A minibinder for thiol-disulfide isomerase and thioredoxin, trial by trial

The target is the protein annotated as thiol-disulfide isomerase and thioredoxin, or possibly one domain of it.

Target sequence: MKKLIKFYSNNCSPCKAMAPVVEDVLKDTDIKLEEIAIDSEDGLKKASELGIRAVPTFIFTVDGLAKGIKSGVMTRDELSKFVGL

Starting binder sequence: SNLSPEEQEARQEKIVFRASTVIQQMRNAIEDAPEELKAKVKKLGELLSKLEKKKAMEAVDLAEELVEMLEKSKGGQQYAEQVKQMIDAIKN

The two are predicted to dock like this:
């Protein structure tokens, strides 16, 4: 199972800017999107355990194995390459 | 340990996800490092993707070697402690 994990916060303009890019790249793919808000206690703990200090941060996984991690915004082409398209 | 088979599988999945994430962070941080270090990090990632008993021991041996290299490298020192924690998780 392929999954894109996005760590974000609700007061993060770059995170909001990425939402339509993520939607468009993942459209018609078998890649599942998981969004984790660091505004929540659980989301902050998950980010902290992984050493994530900035949002947005993306992790791409295949069968539970991280294949890449990237902080910051990505262009459509960068995100497509990041998730192996 | 005293975990059920389901609990042990879930624990192993969490360890694999965390360890593979640390490996990806290390790869980003050591992009300009010597090829020997980059190759060992890549090999560690391959061993962890097949978290079998035999492969886990090979991964521990490699990870212990990487701790020394990471402690001496610029940009890698912060990951040495995370690799030590990963080793402990695999052994226990």
């Amino acid at each position: 199972m392929k999954k894109l994990i996005k760590f974000y916060s609700n007061n993060c303009s770059p995170c909001k800017a990425m939402a339509p890019v993520v939607e468009d790249v993942l459209k018609d793919t078998d890649i599942k999107l998981e969004e984790i808000a660091i505004d929540s206690e659980d989301g902050l703990k998950k980010a902290s355990e992984l050493g994530i200090r900035a949002v947005p941060t993306f992790i791409f996984t295949v069968d539970g194995l991280a294949k890449g991690i990237k902080s910051g915004v990505m262009t459509r082409d960068e995100l497509s390459k990041f998730v192996g398209l | 340990s005293n975990l059920s088979p389901e609990e042990q599988e879930a624990r192993q999945e969490k360890i694999v996800f965390r360890a593979s994430t640390v490996i990806q962070q290390m790869r980003n941080a050591i992009e300009d490092a010597p090829e020997e270090l980059k190759a060992k990090v890549k090999k560690l990632g391959e061993l962890l993707s097949k978290l079998e008993k035999k492969k886990a021991m090979e991964a521990v041996d490699l990870a212990e070697e990487l701790v020394e290299m990471l402690e001496k490298s610029k940009g890698g020192q912060q990951y040495a402690e995370q690799v030590k924690q990963m080793i402990d998780a695999i052994k226990n």

All structures and binding changes here are computational predictions, not laboratory measurements.

The first trial makes S20A+N28M+L48V in the starting binder, and predicted affinity falls sharply. On the binder's first helix, S20 and N28 had hydrogen-bonded to the backbone of target A66 and I69, respectively, while binder L48 only grazed target L65. The variant cannot be placed reliably on the target. Removing these polar side chains is a plausible cause, though no mutation is tested alone. The starting design remains the parent sequence, the best so far and the base for the next trial.

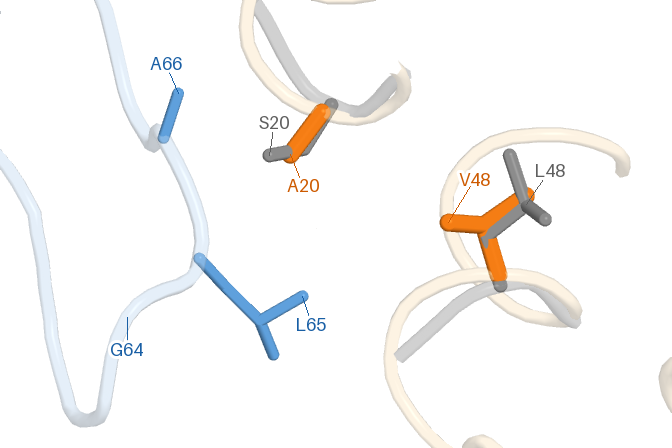
Binder mutations S20A+L48V are overlaid near target G64, L65 and A66, with old side chains gray, new ones orange and target residues blue. Here and below, any dashes link polar atoms that lie close in one sampled model; the description keeps to bonds found in a majority of the models.

Trial 2, T21V+S49P+A80V, is predicted to improve binding. Binder T21 lay against target L50, and valine, similar in shape but with a methyl replacing the hydroxyl, also reaches target I59. Binder P49 rests on target L65, which serine only brushed, while position 80 makes no lasting contact. Binder V16 loses target L65 and binder F17 loses target I59. Better nonpolar packing at 21 or 49 may outweigh those losses, but the credit cannot be divided. All three mutations enter the parent sequence.

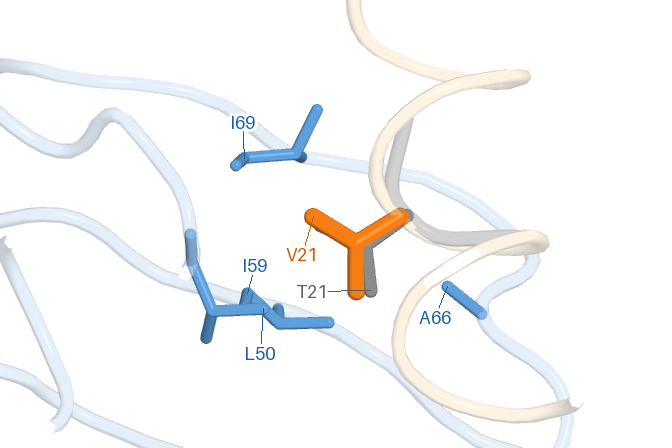
Binder mutation T21V is shown with target L50, I59, A66 and I69.

With R18L+Q25L+P49A in trial 3, predicted affinity decreases. Binder residue 18 still touches target L50 and residue 25 still touches target I69, but leucine cannot make glutamine's hydrogen bond to the target L50 backbone. Binder A49 also has less contact with target L65 than proline did. A new salt bridge from binder K14 to target E49 apparently does not compensate.

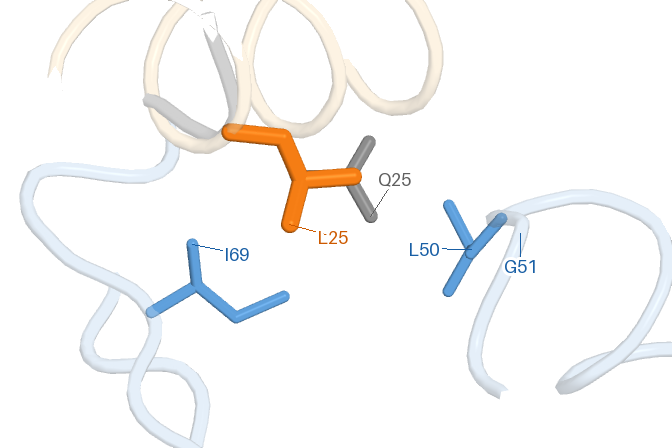
Binder mutation Q25L is shown with target L50, G51 and I69.

Trial 4 tests V21Y alone, and predicted affinity falls steeply. The tyrosine keeps valine's contacts with target L50 and I59, adds I69 and hydrogen-bonds to the L50 backbone. However, binder Q24 and Q25 lose their bonds to the backbone of target A66 and L50. The large ring probably displaces its neighbors, so one residue gains contacts at the expense of the interface as a whole.

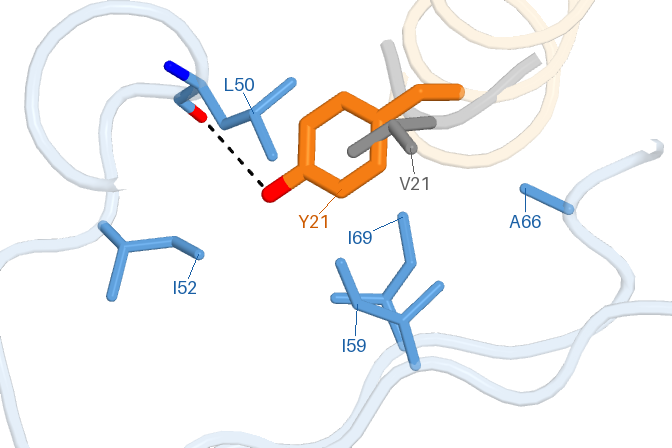
Binder mutation V21Y is shown among target L50, I52, I59, A66 and I69.

In trial 5, Q82R raises predicted affinity. On the binder's fourth helix, Q82 only skimmed target L50 and G51. Arginine lies against target L50 and hydrogen-bonds to its backbone, probably because the longer side chain brings a donor within reach of the carbonyl oxygen. Q82R joins the parent sequence.

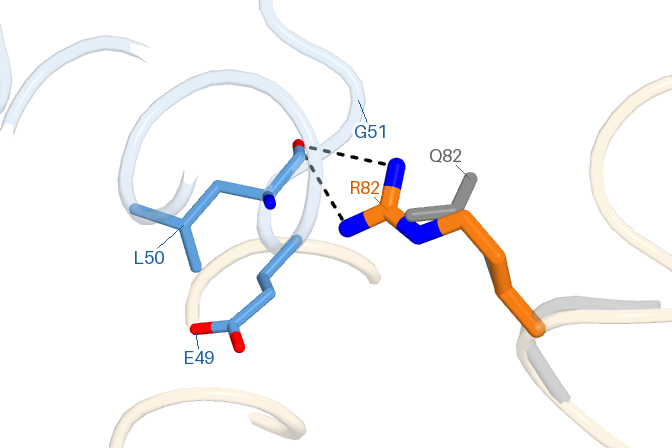
Binder mutation Q82R is shown beside target E49, L50 and G51.

Trial 6 pairs R18K+K38R and leaves predicted affinity about the same. In the parent sequence, binder R18 now forms a salt bridge with target E49. Lysine keeps the positive charge and the bridge, and also touches target L50. Binder position 38 has no sustained contact with either residue in place. Neither mutation is kept.

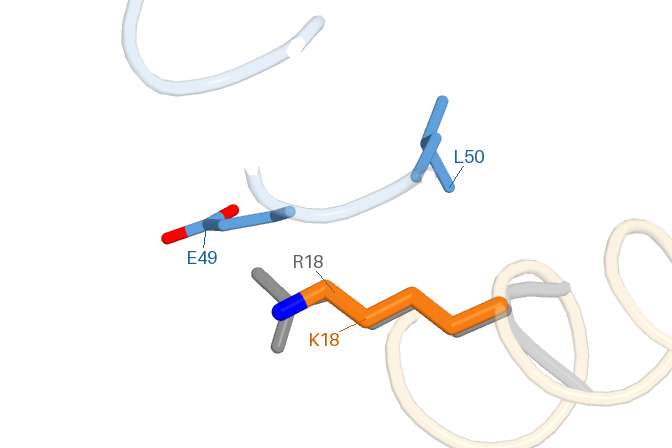
Binder mutation R18K is shown with target E49 and L50.

R18K+D61E, in trial 7, also has little effect on predicted affinity. Binder K18 again pairs with target E49 and touches L50, while binder position 61, on the third helix, stays acidic and off the interface. The parent sequence is unchanged.

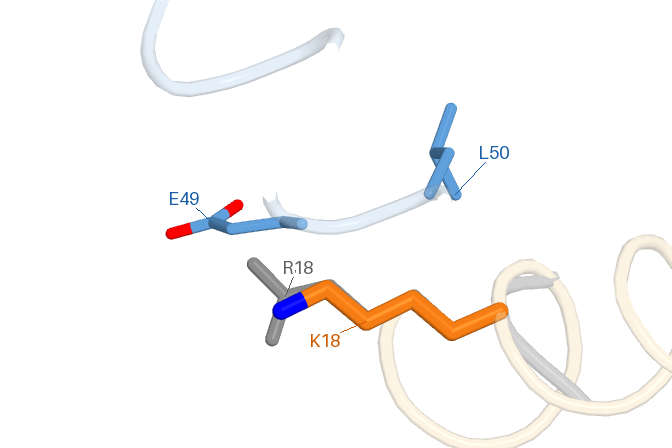
Target E49 and L50 are drawn beside binder mutation R18K.

Trial 8 introduces S20P+V21M+Q24M, which is predicted to impair binding severely. No dependable bound arrangement emerges, so only the old contacts offer clues. Binder S20 and Q24 both hydrogen-bonded to the backbone of target A66, and neither new side chain can stand in for them. Proline also tends to distort a helix, and methionine may crowd valine's site against target L50 and I59.

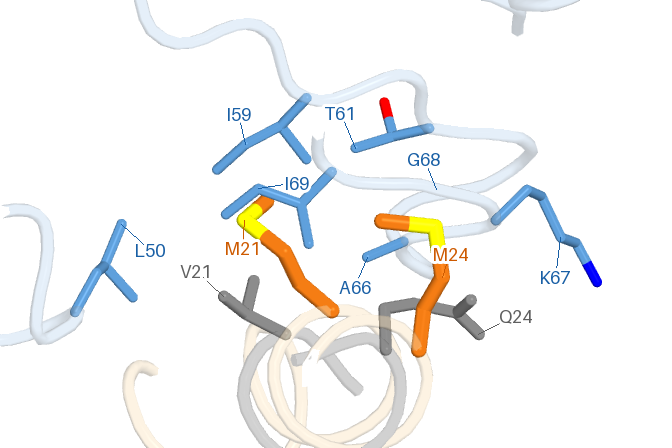
Binder mutations V21M+Q24M are overlaid near target L50, I59 and A66 through I69.

Under R18K+R82K in trial 9, predicted affinity falls. Binder K82 loses arginine's hydrogen bond and packing with target L50. Binder K18 touches target L50 but this time has no salt bridge to E49, and binder Q24 picks up target I69. Since R18K was tolerated in the earlier pairs, R82K is the likelier cause, although the two may act together.

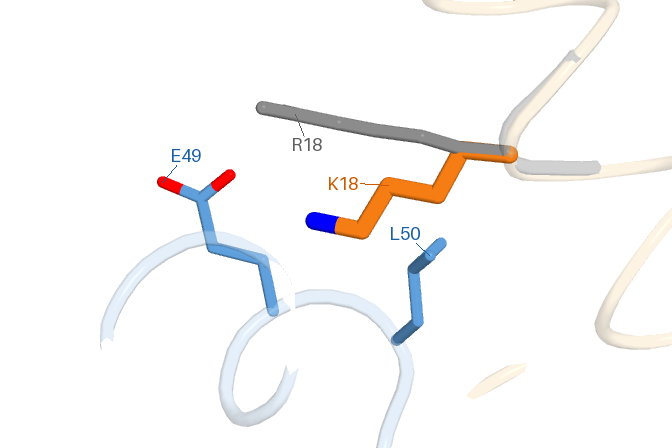
Binder mutation R18K appears next to target E49 and L50.

Trial 10 combines V21M+Q24D+Q25L, with a large decrease in predicted affinity. The binder's placement becomes uncertain. In the parent sequence, V21 meets target L50 and I59, and the two glutamines bond to the target backbone. Aspartate is shorter than glutamine and normally cannot donate a hydrogen bond, while leucine has no polar group, so those bonds are probably lost.

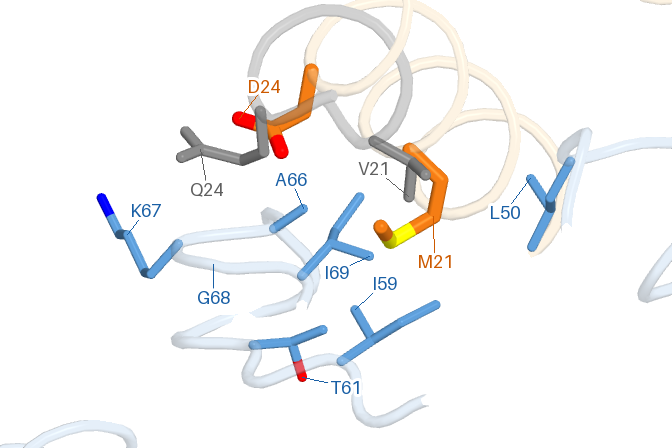
Binder mutations V21M+Q24D are shown with target L50, I59 and A66 through I69.

F17I+R18K+S20R follows in trial 11 and greatly lowers predicted affinity, again without a trustworthy model of the complex. Binder F17 had spread its ring across target I5, L50 and T61, a span isoleucine may not cover. Binder S20 sat close against target L65 and A66, where arginine may be too bulky. Either change is a likelier cause than the previously tolerated R18K.

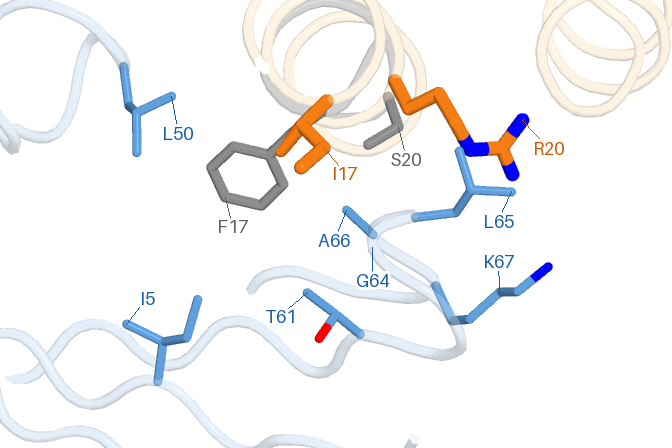
Binder mutations F17I+S20R are overlaid near target I5, L50, T61, L65 and A66.

Trial 12, F17Y+R18K+Q25R, is predicted to impair binding. Binder Y17 keeps target I5 and L50 but loses T61, and binder K18 holds the bridge to target E49. Binder R25 bonds to the backbone of target G51 as well as L50, while binder R82 loses its bond to target L50. The added hydroxyl may fit poorly, or the two arginines may compete for one stretch of backbone.

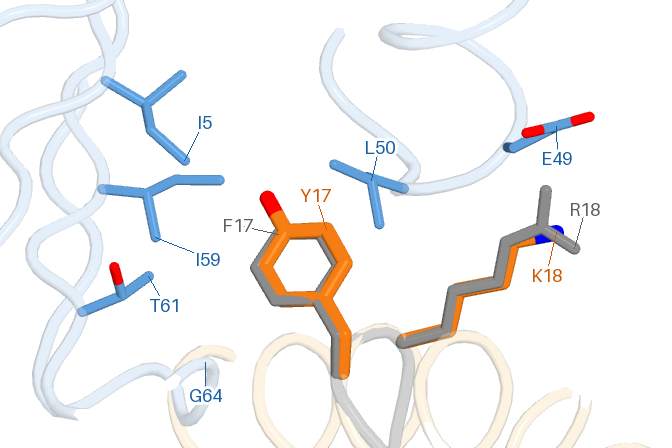
Binder mutations F17Y+R18K are shown with target I5, E49, L50, I59 and T61.

With E6A in trial 13, predicted affinity is essentially unchanged. Neither glutamate nor alanine engages the target from this early position in the binder's first helix, so the charge seems dispensable. The mutation is not carried forward.

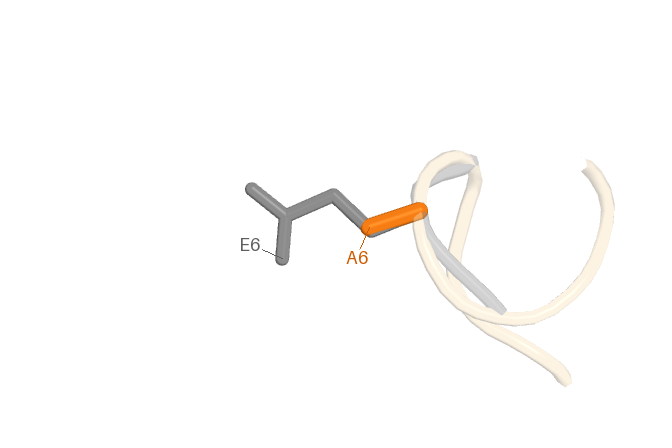
Binder mutation E6A is shown, with no target residue near enough to draw.

Trial 14 isolates R18K, and predicted affinity holds steady. Lysine preserves the salt bridge to target E49 and adds contact with L50, as in trials 6 and 7. Either positive residue appears to serve here, and the parent sequence keeps arginine.

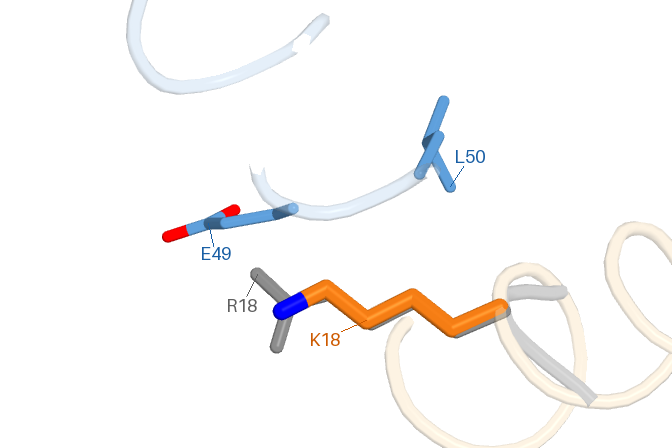
Binder mutation R18K is drawn alongside target E49 and L50.

In trial 15, Q24D+R82S makes predicted affinity fall sharply. Binder Q24 had lain along target A66, K67 and G68 and bonded to the A66 backbone, whereas aspartate only grazes that strand. Binder S82 no longer engages the target. Elsewhere, binder Q25 and N28 lose their bonds to the target backbone, and binder V21 trades target I59 for I69. This suggests that the helix shifts, perhaps because a carboxylate is a poor partner for backbone carbonyls, though R82S may contribute.

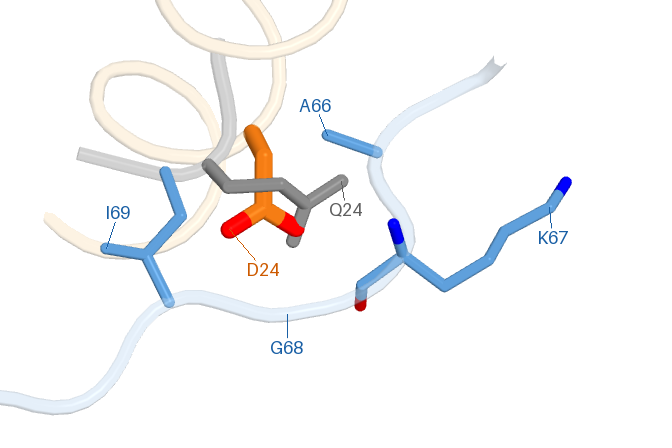
Binder mutation Q24D is shown with target A66, K67, G68 and I69.

Trial 16 makes A33S+E36D, and predicted affinity rises substantially. Neither binder position, 33 in a loop or 36 in the second helix, has a persistent target contact before or after. Binder L62 takes over from P49 against target L65, and binder R82 loses its hydrogen bond to target L50. The helices may settle differently, but the contacts do not explain so large a gain. Both mutations enter the parent sequence.

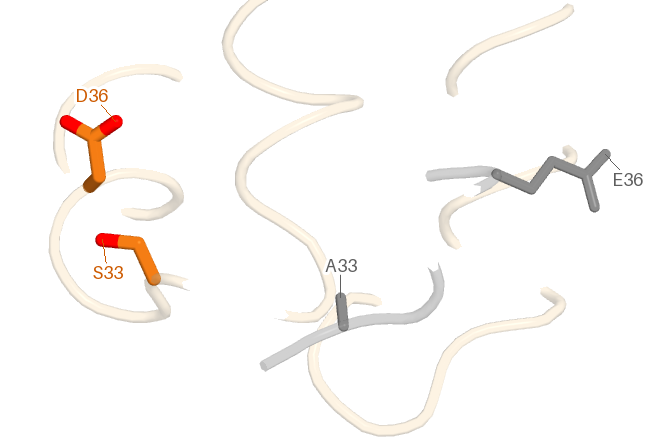
Binder mutations A33S+E36D are shown in overlay, with no target residue close enough to draw.

E58D, in trial 17, is predicted to impair binding greatly. Binder E58, on the third helix, only brushed target L65, and the shorter aspartate loses even that. The parent sequence by now has binder V16 back on target L65, alongside binder L62, and binder F17 back on target I59. These contacts all disappear, while binder P49 regains target L65 and binder R82 regains its hydrogen bond. The cost seems to be indirect, arising from altered nonpolar packing.

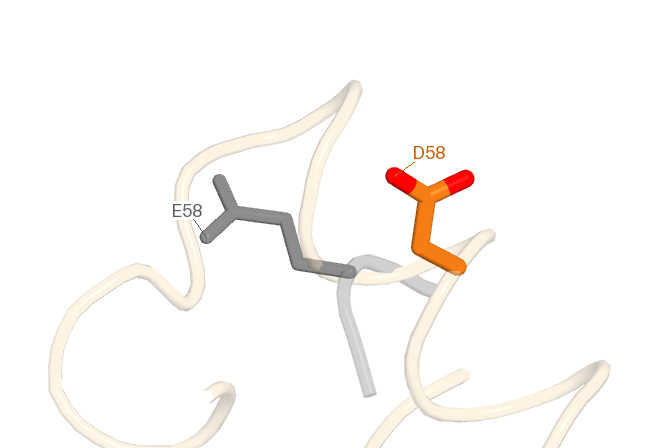
Binder mutation E58D is shown in overlay, with no target residue within drawing range.

Trial 18 tries V21T+Q24M+Q25M, and predicted affinity decreases markedly. The methionines keep the glutamines' packing along target A66 through I69 but lose their hydrogen bonds to the target backbone. Binder T21 retains target L50 without I59, and binder P49 replaces L62 against target L65. Filling the glutamines' space appears insufficient, although V21T may share the blame.

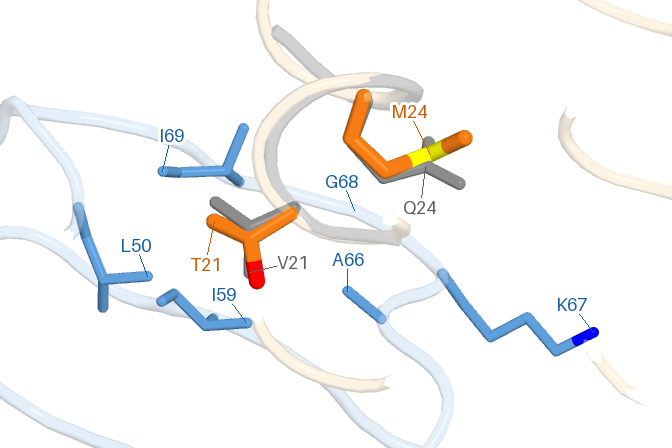
Binder mutations V21T+Q24M are shown with target L50, I59 and A66 through I69.

With K14Y+L62D in trial 19, predicted affinity falls a long way. Binder Y14 hydrogen-bonds to target E49, which lysine scarcely reached, and binder R82 recovers its bond to target L50. However, binder D62 gives up leucine's contact with target L65, and binder V16 loses that partner too. Replacing a nonpolar contact with a charge probably costs more than the new bonds return, but the mutations are not tested separately.

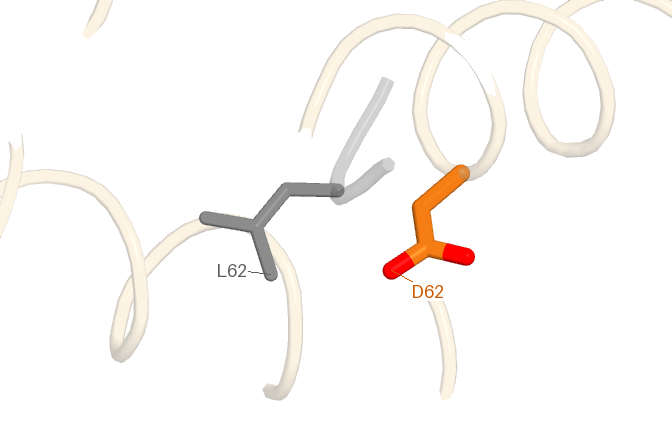
Binder mutation L62D is shown in overlay, with no target residue near enough to include.

The best design overall is the parent sequence from trial 16. It carries T21V+A33S+E36D+S49P+A80V+Q82R, its interface is modelled with confidence, and its predicted affinity is far above that of the starting binder.

Final binder sequence: SNLSPEEQEARQEKIVFRASVVIQQMRNAIEDSPEDLKAKVKKLGELLPKLEKKKAMEAVDLAEELVEMLEKSKGGQQYVERVKQMIDAIKN

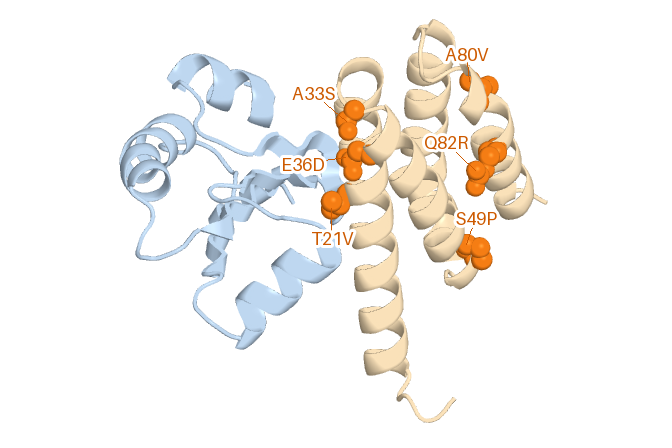
The final complex shows the target in pale blue and the binder in pale orange, with side chains that differ from the start as orange spheres.

Against this target, the predictions favor a binder whose first helix combines closely fitted nonpolar side chains with hydrogen bonds to the target's backbone. The nonpolar part is phenylalanine at binder position 17, covering target I5, L50, I59 and T61, and a compact valine at 21, against target L50 and I59. Binder V16 and L62 cover target L65, and every later variant that loses the L62 contact has much lower predicted affinity.

The polar part is a small serine at binder position 20 and glutamine at 24, both bonding to the backbone of target A66, glutamine at 25 for target L50, and asparagine at 28 for target I69. At the edge, binder position 18 accepts arginine or lysine. Arginine is favored at binder position 82, although its hydrogen bond does not persist in the final model.

The predictions disfavor a bulky ring at binder position 21 and shortening E58 to aspartate. On the evidence of combined mutations, they also disfavor replacing binder F17, putting proline or arginine at 20 or aspartate at 24 or 62, and exchanging the backbone-binding side chains for nonpolar ones. They favor keeping binder S33 and D36 together, even though neither holds the target directly, so a mutation is best judged by its modelled effect on the whole interface.